The target is the AP complex sigma subunit of Biomphalaria glabrata: MILFCFIVNKQGRIRLRRNYQHVQEKERELRDTAVINKCLMRSKKQCNFFSHDNMTVVYKMFTTLTLICGTTKDENELAIQELLNVFMDCIATYFQHVSELDIVYNIERVYIILDELIANGCVAYTSKERALVPLQLIDAGS

The starting design is an 85-residue minibinder: SEEEEIRRAIREHYLREPPYSPEEQLEIVEDLIEQESELYAEYYAEFKKSKGKDSAKYLKLVNKYKKYLKVLREEREEILAKINN

Folding the sequences together gives this model.
């Protein structure tokens, strides 16, 4: 099960957050801070996943941003790495080339992409082409 | 306008929380200007090399980052006025 998904900047500021497991706000904030700090302290030579408490954390850096997923231990970390690759590819395809400001200014569109890829903490099995359909419809209808 | 929407997004997502001093806000805006300026310069160089369909694509990106920079520079000037008062 996927427990949460973040996009954070170099300073650890959260730009996108989805929580798929209900946790009290204080406990969630402590967890999120600890996970983000661990991700940002890792070297480029280290693998893109690690254990944190009873979770596996999988992350991927692209541009000045870092994508982070926390999962239960029974989740396949390689499958989550591929999910983050698909998410990054969707963002890059939609925006062409991505600055942090592109994400922040268009955050609702990024949430639409994410919600096609993850439903109730489960990987929705989708291609990039399928994940972008809701945005194509919104842009055509406007 | 699109520029007003960009300005609102900058203020809401970068400058409002936690409460920042004008000096801290200036540092944030100057960092954003540096980042967007690097992207502008990169795509301007690609535009100058490009032909046909690629030229139109790169021009759209150049114009997007130019608009981001215009709004960021305007915000910087407002913050500088607060510091100097």

The site centers on the target's stretch from Phe95 to Ile107, where a loop (Gln96 to Ser99) leads into a helix bearing Glu100, Leu101, Asp102, Val104 and Tyr105. Arg13 and Arg15 complete it. The binder's first helix lies against Tyr105, Val104 and Arg15, the following loop reaches Arg13, and its second and third helices meet the region from Gln96 to Asp102. All structures and changes in binding described here are predictions, not measurements.

The first candidate carries E2Y and L61F, and is predicted to bind more weakly than the starting design. The binder's Glu2 only grazes target Tyr105, while Leu61, in the third helix, rests against target Gln96. The variant cannot be placed reliably on the target, so there are no new contacts to read, and either aromatic ring could be responsible.

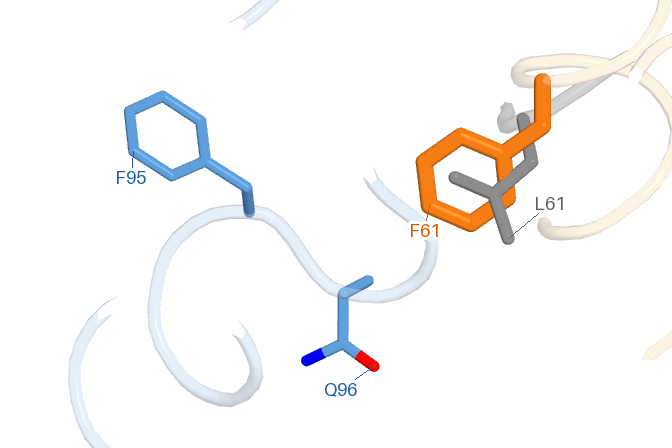
L61F beside target Phe95 and Gln96, with the old side chain in gray, the new one in orange and the target's residues in blue. These views use one predicted model apiece and draw its polar contacts as dashes; the text goes by what most predictions agree on, which may be fewer bonds.

E17D with Q35M also scores below the starting design. The binder's Glu17, in the loop, hydrogen-bonds through the backbone to target Arg13, and Gln35 in the second helix brushes target Thr64. Again the model finds no convincing arrangement of the two proteins, and these light contacts do not explain why.

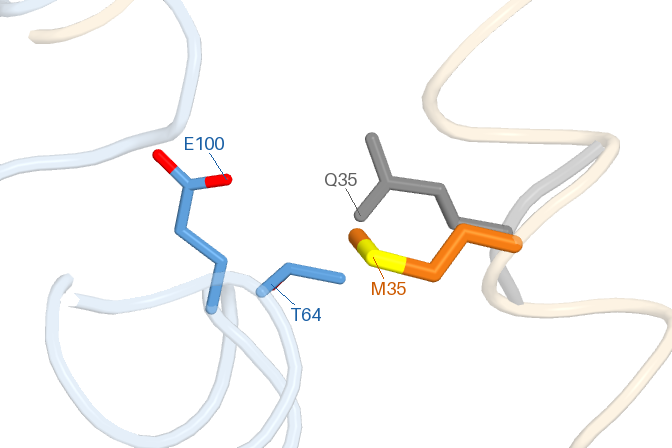
Q35M with target Thr64 and Glu100.

Combining E12K and Y43M is predicted to improve binding greatly, and this candidate becomes the running best. Binder position 12 has no steady contact before or after. In the second helix, Tyr43 both packs against and hydrogen-bonds to target His97, whereas methionine keeps only the packing. Around it, the binder's Leu61 now reaches His97, and Lys64 bonds to the His97 backbone and leans on Asp102, though Tyr65 loses its bond to Asp102. A flexible methionine may let the third helix settle closer to the target loop, but the two mutations are not tested separately.

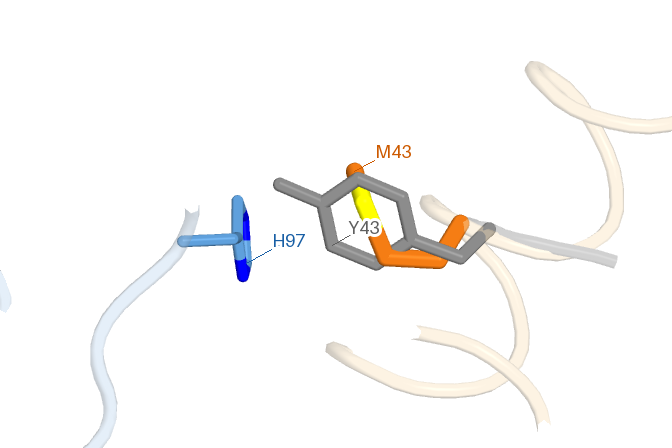
Y43M with target His97.

The next candidate, I6Y with Y68R, is a far poorer predicted binder than the running best. The binder's Ile6 lies against target Tyr105, a contact that tyrosine fails to keep. Tyr68, in the third helix, covers target Leu101 and Asp102 and hydrogen-bonds to the latter. Arginine still touches Leu101, forms a salt bridge with Asp102 and bonds to Ser99, but the binder as a whole sits differently. Complementary charge is apparently not enough to make up for what the pair disturbs.

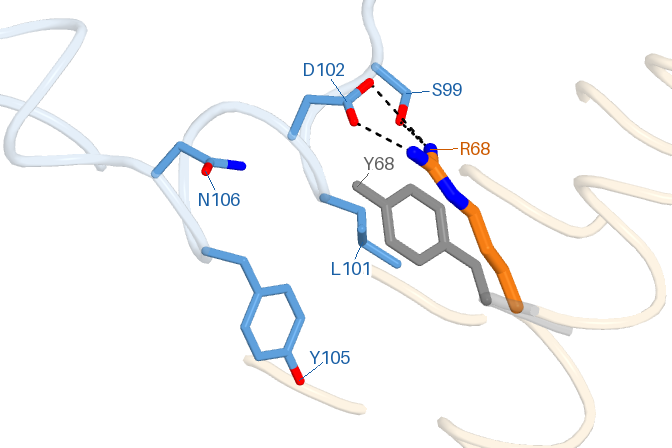
Y68R among target Ser99, Leu101, Asp102, Tyr105 and Asn106.

E2A and E17I together leave predicted binding about the same, and are not kept. Alanine at binder position 2 skims target Tyr105 just as glutamate does, and Ile17 preserves the backbone hydrogen bond to target Arg13. Neither acidic side chain seems essential, even with an arginine near position 17.

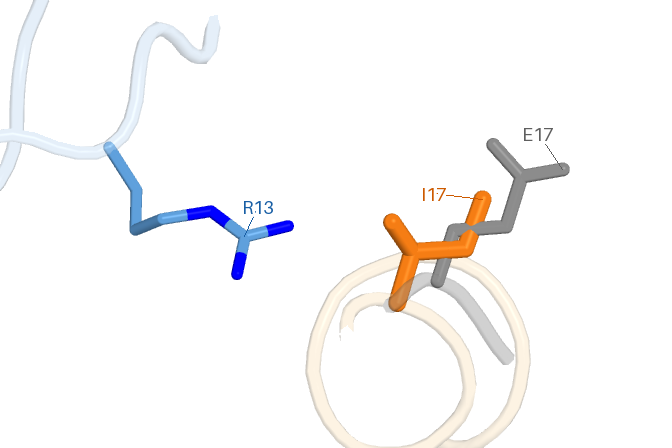
E17I with target Arg13.

With Y14P and E36F, the design scores far below the running best. The binder's Tyr14 fits against target Arg15, Glu100 and Val104 and hydrogen-bonds to Glu100, while Glu36 bonds to Ser99 and touches Leu101. No dependable complex emerges for the variant. Proline removes the ring and hydroxyl and can distort a helix, and phenylalanine puts bulk where a polar group was, so both are plausible causes.

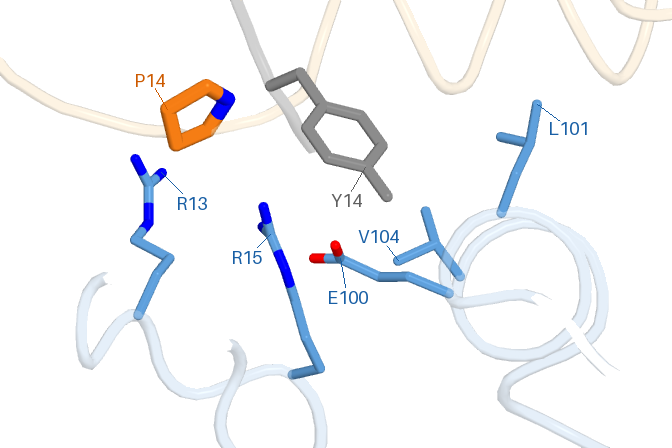
Y14P, with the variant laid onto the earlier design's pose, near target Arg13, Arg15, Glu100, Leu101 and Val104.

I6V paired with Y65R is predicted to bind much more weakly. Valine at binder position 6 maintains contact with target Tyr105. The larger change is in the third helix, where Tyr65 lies against target His97 and hydrogen-bonds to both its backbone and its side chain. Arginine turns to Ser99 and Asp102 instead. The binder's Lys64 also loses its His97 bond and its packing on Asp102, and Lys57 leaves Gln96. The likely cost is a looser grip on the target loop, which the new salt bridge to Asp102 does not repay.

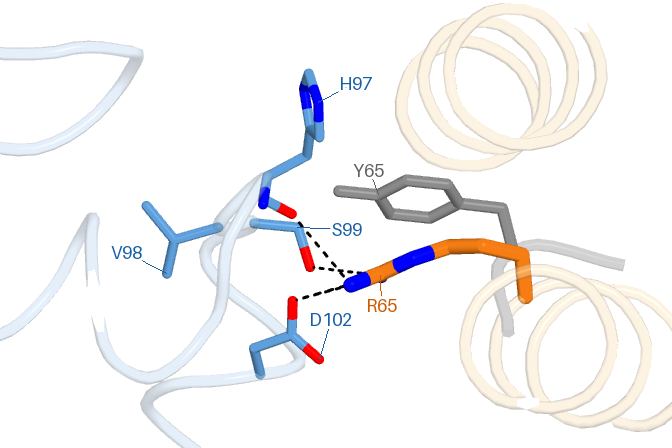
Y65R with target His97, Val98, Ser99 and Asp102.

A candidate bearing L39H and K60R scores above the running best and takes its place. In the binder's second helix, histidine packs against target His97 and Ser99 as Leu39 does, and nearby Glu42 gains a hydrogen bond to His97. In the third helix, Lys60 has no steady partner, but the longer arginine bonds to target Gln96. This exposed, polar loop seems to suit side chains that can hydrogen-bond, although the gain cannot be divided between the mutations.

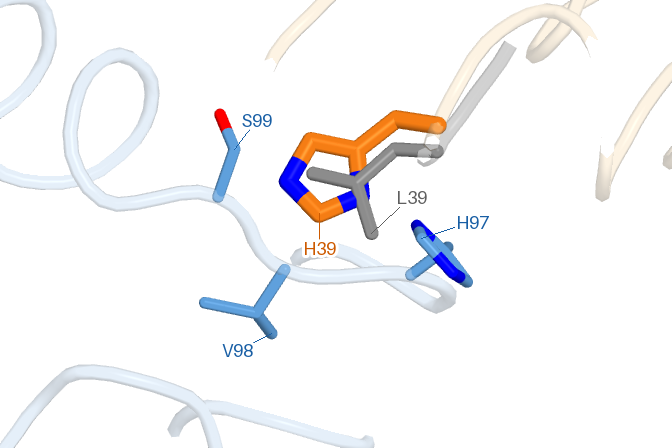
L39H with target His97, Val98 and Ser99.

H13F and V62A yield a better predicted binder, and both are carried forward. The binder's His13, in the first helix, touches target Val104 and makes a backbone hydrogen bond to Arg15. Phenylalanine retains both and also packs against Arg15, while neighboring Tyr14 recovers a bond to Glu100 that had lapsed. A nonpolar ring is a reasonable match for a valine and the flank of an arginine. Binder position 62 makes no steady contact in either form, so Phe13 is the likelier contributor.

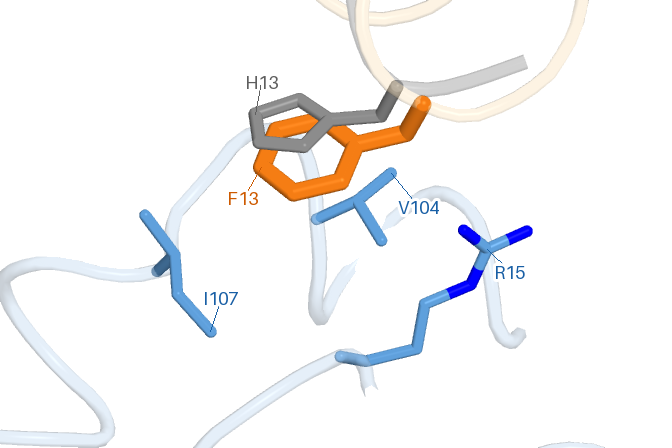
H13F with target Arg15, Val104 and Ile107.

Introducing E36R and Y65F is predicted to impair binding severely. By now the binder's Glu36 only brushes target Ser99 and Leu101, while Tyr65 still packs against and bonds to His97. The variant has no trustworthy placement. Phenylalanine lacks the hydroxyl needed for those side-chain bonds, which fits the Y65R result, but a long, positive residue at position 36 could also be to blame.

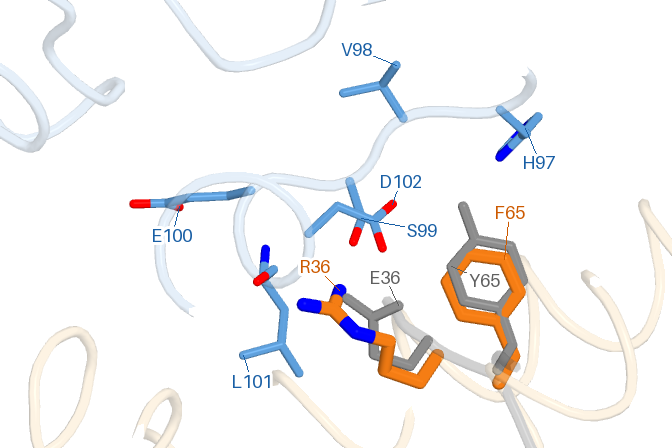
Y65F and E36R, with the variant laid onto the earlier design's pose, near target His97 through Asp102.

The candidate with Y14F and Q35D scores well below the running best, by a large margin. Without its hydroxyl, binder residue 14 loses the bond to target Glu100 and its packing against Glu100 and Val104 too. Asp35, replacing a glutamine with no steady contact, bonds to target Thr64 and the Glu100 backbone, but brings its negative charge close to that of Glu100. Salt bridges appear from binder Lys12 to target Glu108 and from binder Glu27 to target Arg13, yet Phe13 loses its bond to Arg15 and Glu42 its bond to His97. Both the missing hydroxyl and charge repulsion may contribute.

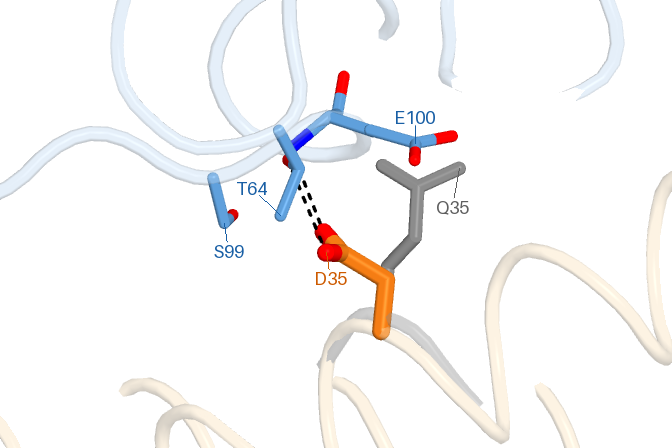
Q35D, with the old binder laid onto the new pose, near target Thr64, Ser99 and Glu100.

F13Q plus Y68M gives a much poorer predicted binder. Glutamine at binder position 13 keeps the backbone bond to target Arg15 and the contact with Val104, but no longer packs against Arg15. The binder's Tyr68 at this stage spans target Leu101, Asp102 and Tyr105 and bonds to Asp102, whereas methionine reaches only Leu101. Small gains, from binder Glu5 to Tyr105 and from Glu36 to Leu101, seem not to offset the loss of both rings.

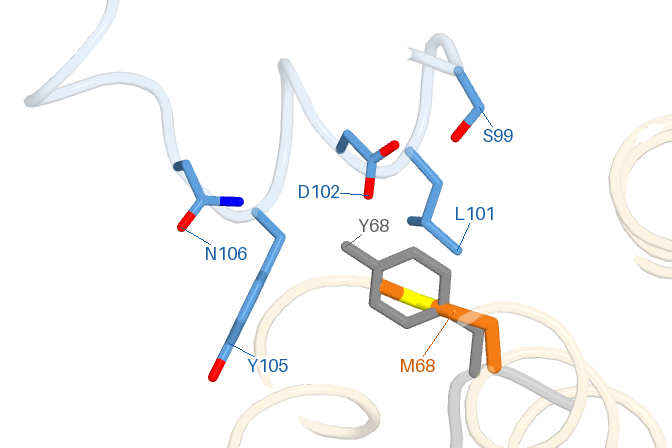
Y68M among target Ser99, Leu101, Asp102, Tyr105 and Asn106.

F13I and Y68W are likewise predicted to bind far more weakly. Isoleucine at binder position 13 touches more of the target, adding Glu100 and Leu101 to Arg15 and Val104, but Tyr14 loses its hold on Glu100 and Val104. The binder's Arg16 also ends up near the like-charged target Arg13. Tryptophan at position 68 keeps only Leu101, as methionine does. This suggests that aromatic bulk cannot stand in for tyrosine's shape and hydroxyl, and that isoleucine gains at its neighbor's expense.

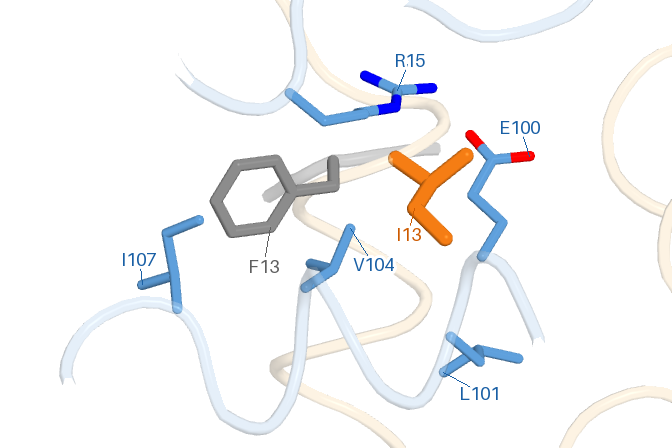
F13I with target Arg15, Glu100, Leu101, Val104 and Ile107.

E5S with A41N scores about level with the running best, which stays. Serine at binder position 5 lies against target Tyr105 as glutamate does, and position 41 in the second helix has no steady contact either way. The Tyr105 contact appears to need neither a long side chain nor a charge here.

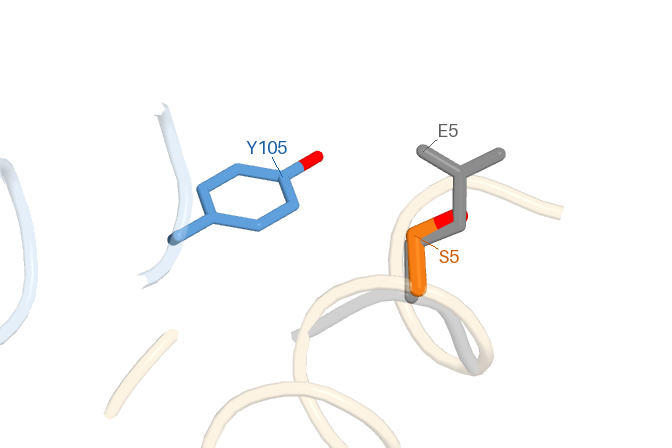
E5S with target Tyr105.

Shortening two binder glutamates, through E2S and E5D, makes little difference to predicted binding and is not retained. Ser2 remains at the fringe of target Tyr105, and Asp5 still rests against it. Both positions seem tolerant of small side chains.

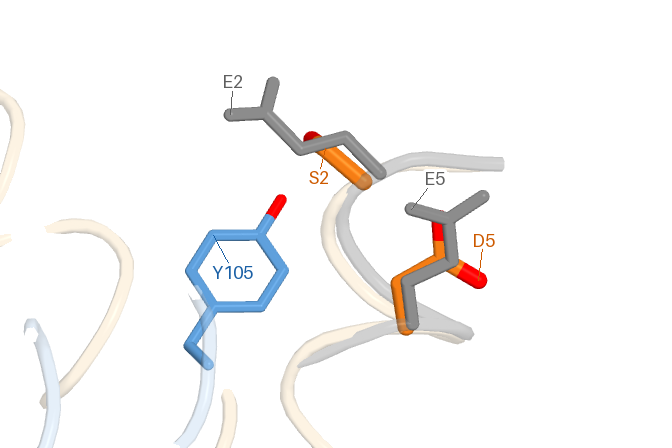
E5D and E2S with target Tyr105.

Next, I6F and F13N are predicted to impair binding. Phenylalanine at binder position 6 still meets target Tyr105, but the binder's Tyr68 loses contact with that ring. Asparagine at position 13 behaves like glutamine, keeping the backbone bond and Val104 but giving up the packing against Arg15. Binder Tyr14 and Glu36 pick up target Leu101, apparently without making good the losses.

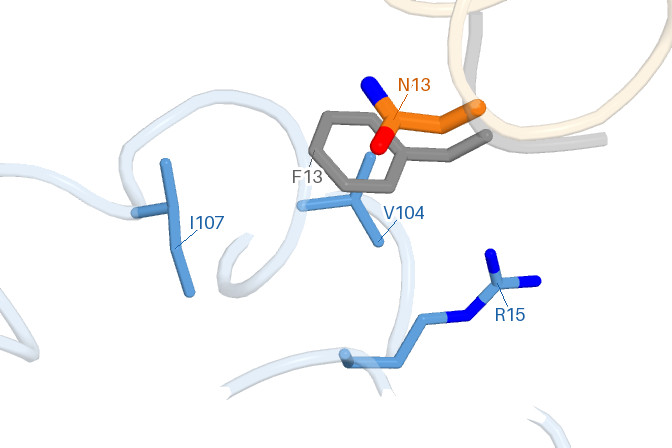
F13N with target Arg15, Val104 and Ile107.

R60Y together with L61G scores below the running best. The binder's Arg60 bonds to target Gln96, and Leu61 packs against Gln96 and His97, but neither replacement holds a steady contact. Lys57 also comes away from Gln96, and Phe13 no longer packs against Arg15. Uncovering this end of the target loop is the simplest explanation, and glycine may also loosen the third helix.

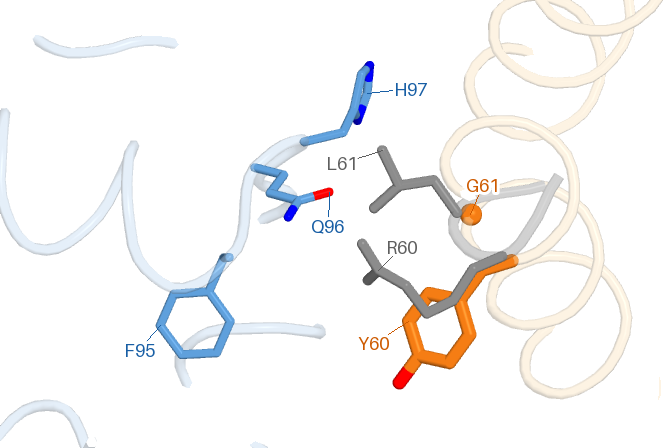
L61G and R60Y with target Phe95, Gln96 and His97.

A candidate with P18E and L61K is predicted to bind more weakly. In the binder's loop, Pro18 scarcely reaches target Arg13, whereas glutamate forms a salt bridge with it, and Glu17 now pairs with Arg13 and Arg15. Lys61 bonds to the backbone of target Phe95 and His97 and pairs with Asp102. However, binder residues 57, 60 and 61 all let go of Gln96, and Lys64 stops packing against Asp102. The new charge pairs, probably exposed to water, seem worth less than the contacts they displace.

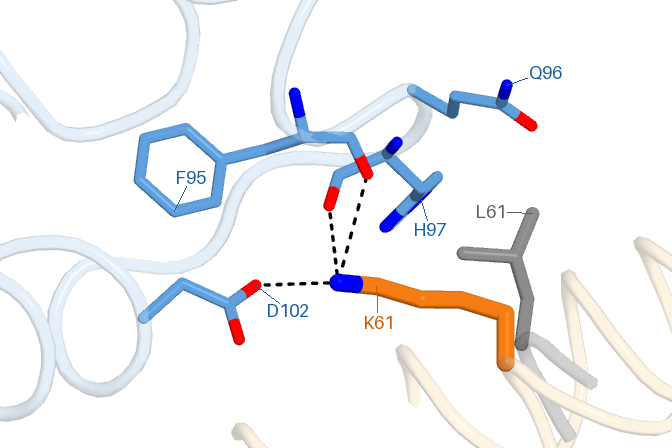
L61K with target Phe95, Gln96, His97 and Asp102.

The best design overall is therefore the one reached with H13F and V62A, which also carries E12K, Y43M, L39H and K60R. It is a far better predicted binder than the starting design, and its interface is modelled with confidence.

Its sequence is: SEEEEIRRAIRKFYLREPPYSPEEQLEIVEDLIEQESEHYAEMYAEFKKSKGKDSAKYLRLANKYKKYLKVLREEREEILAKINN

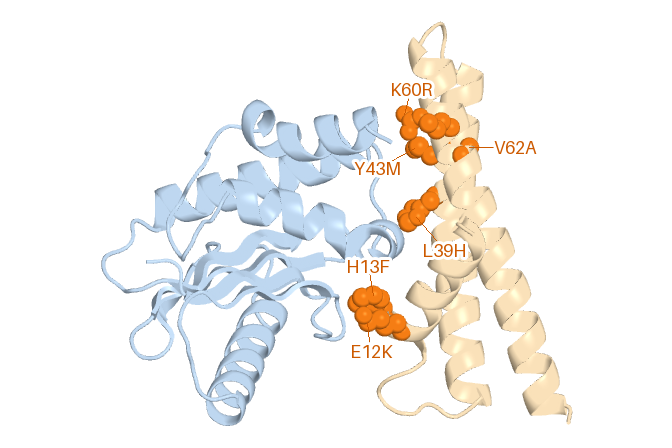
The whole final complex, with the target in pale blue, the binder in pale orange and the side chains that differ from the start as orange spheres.

The predictions favor a binder that encloses the target's Gln96 and His97. His39, Met43 and Leu61 supply packing, Glu42, Arg60 and Lys64 supply hydrogen bonds, and Tyr65 does both. Along the target helix, they favor tyrosine at binder position 68, covering Leu101 and Tyr105 while bonding to Asp102, and at position 14, bonding to Glu100. Phenylalanine at 13 suits Arg15 and Val104, and isoleucine at 6 remains the safest choice against Tyr105. Positions 2, 5, 17 and 41 accept at least some substitutions at little predicted cost.

Every mutation comes paired with another, so these preferences are inferences. Still, the predictions argue against replacing Tyr14, Tyr65 or Tyr68, even with other aromatics, against changing Leu61, and against placing an acid beside target Glu100. They also disfavor trading established packing and hydrogen bonds for extra salt bridges.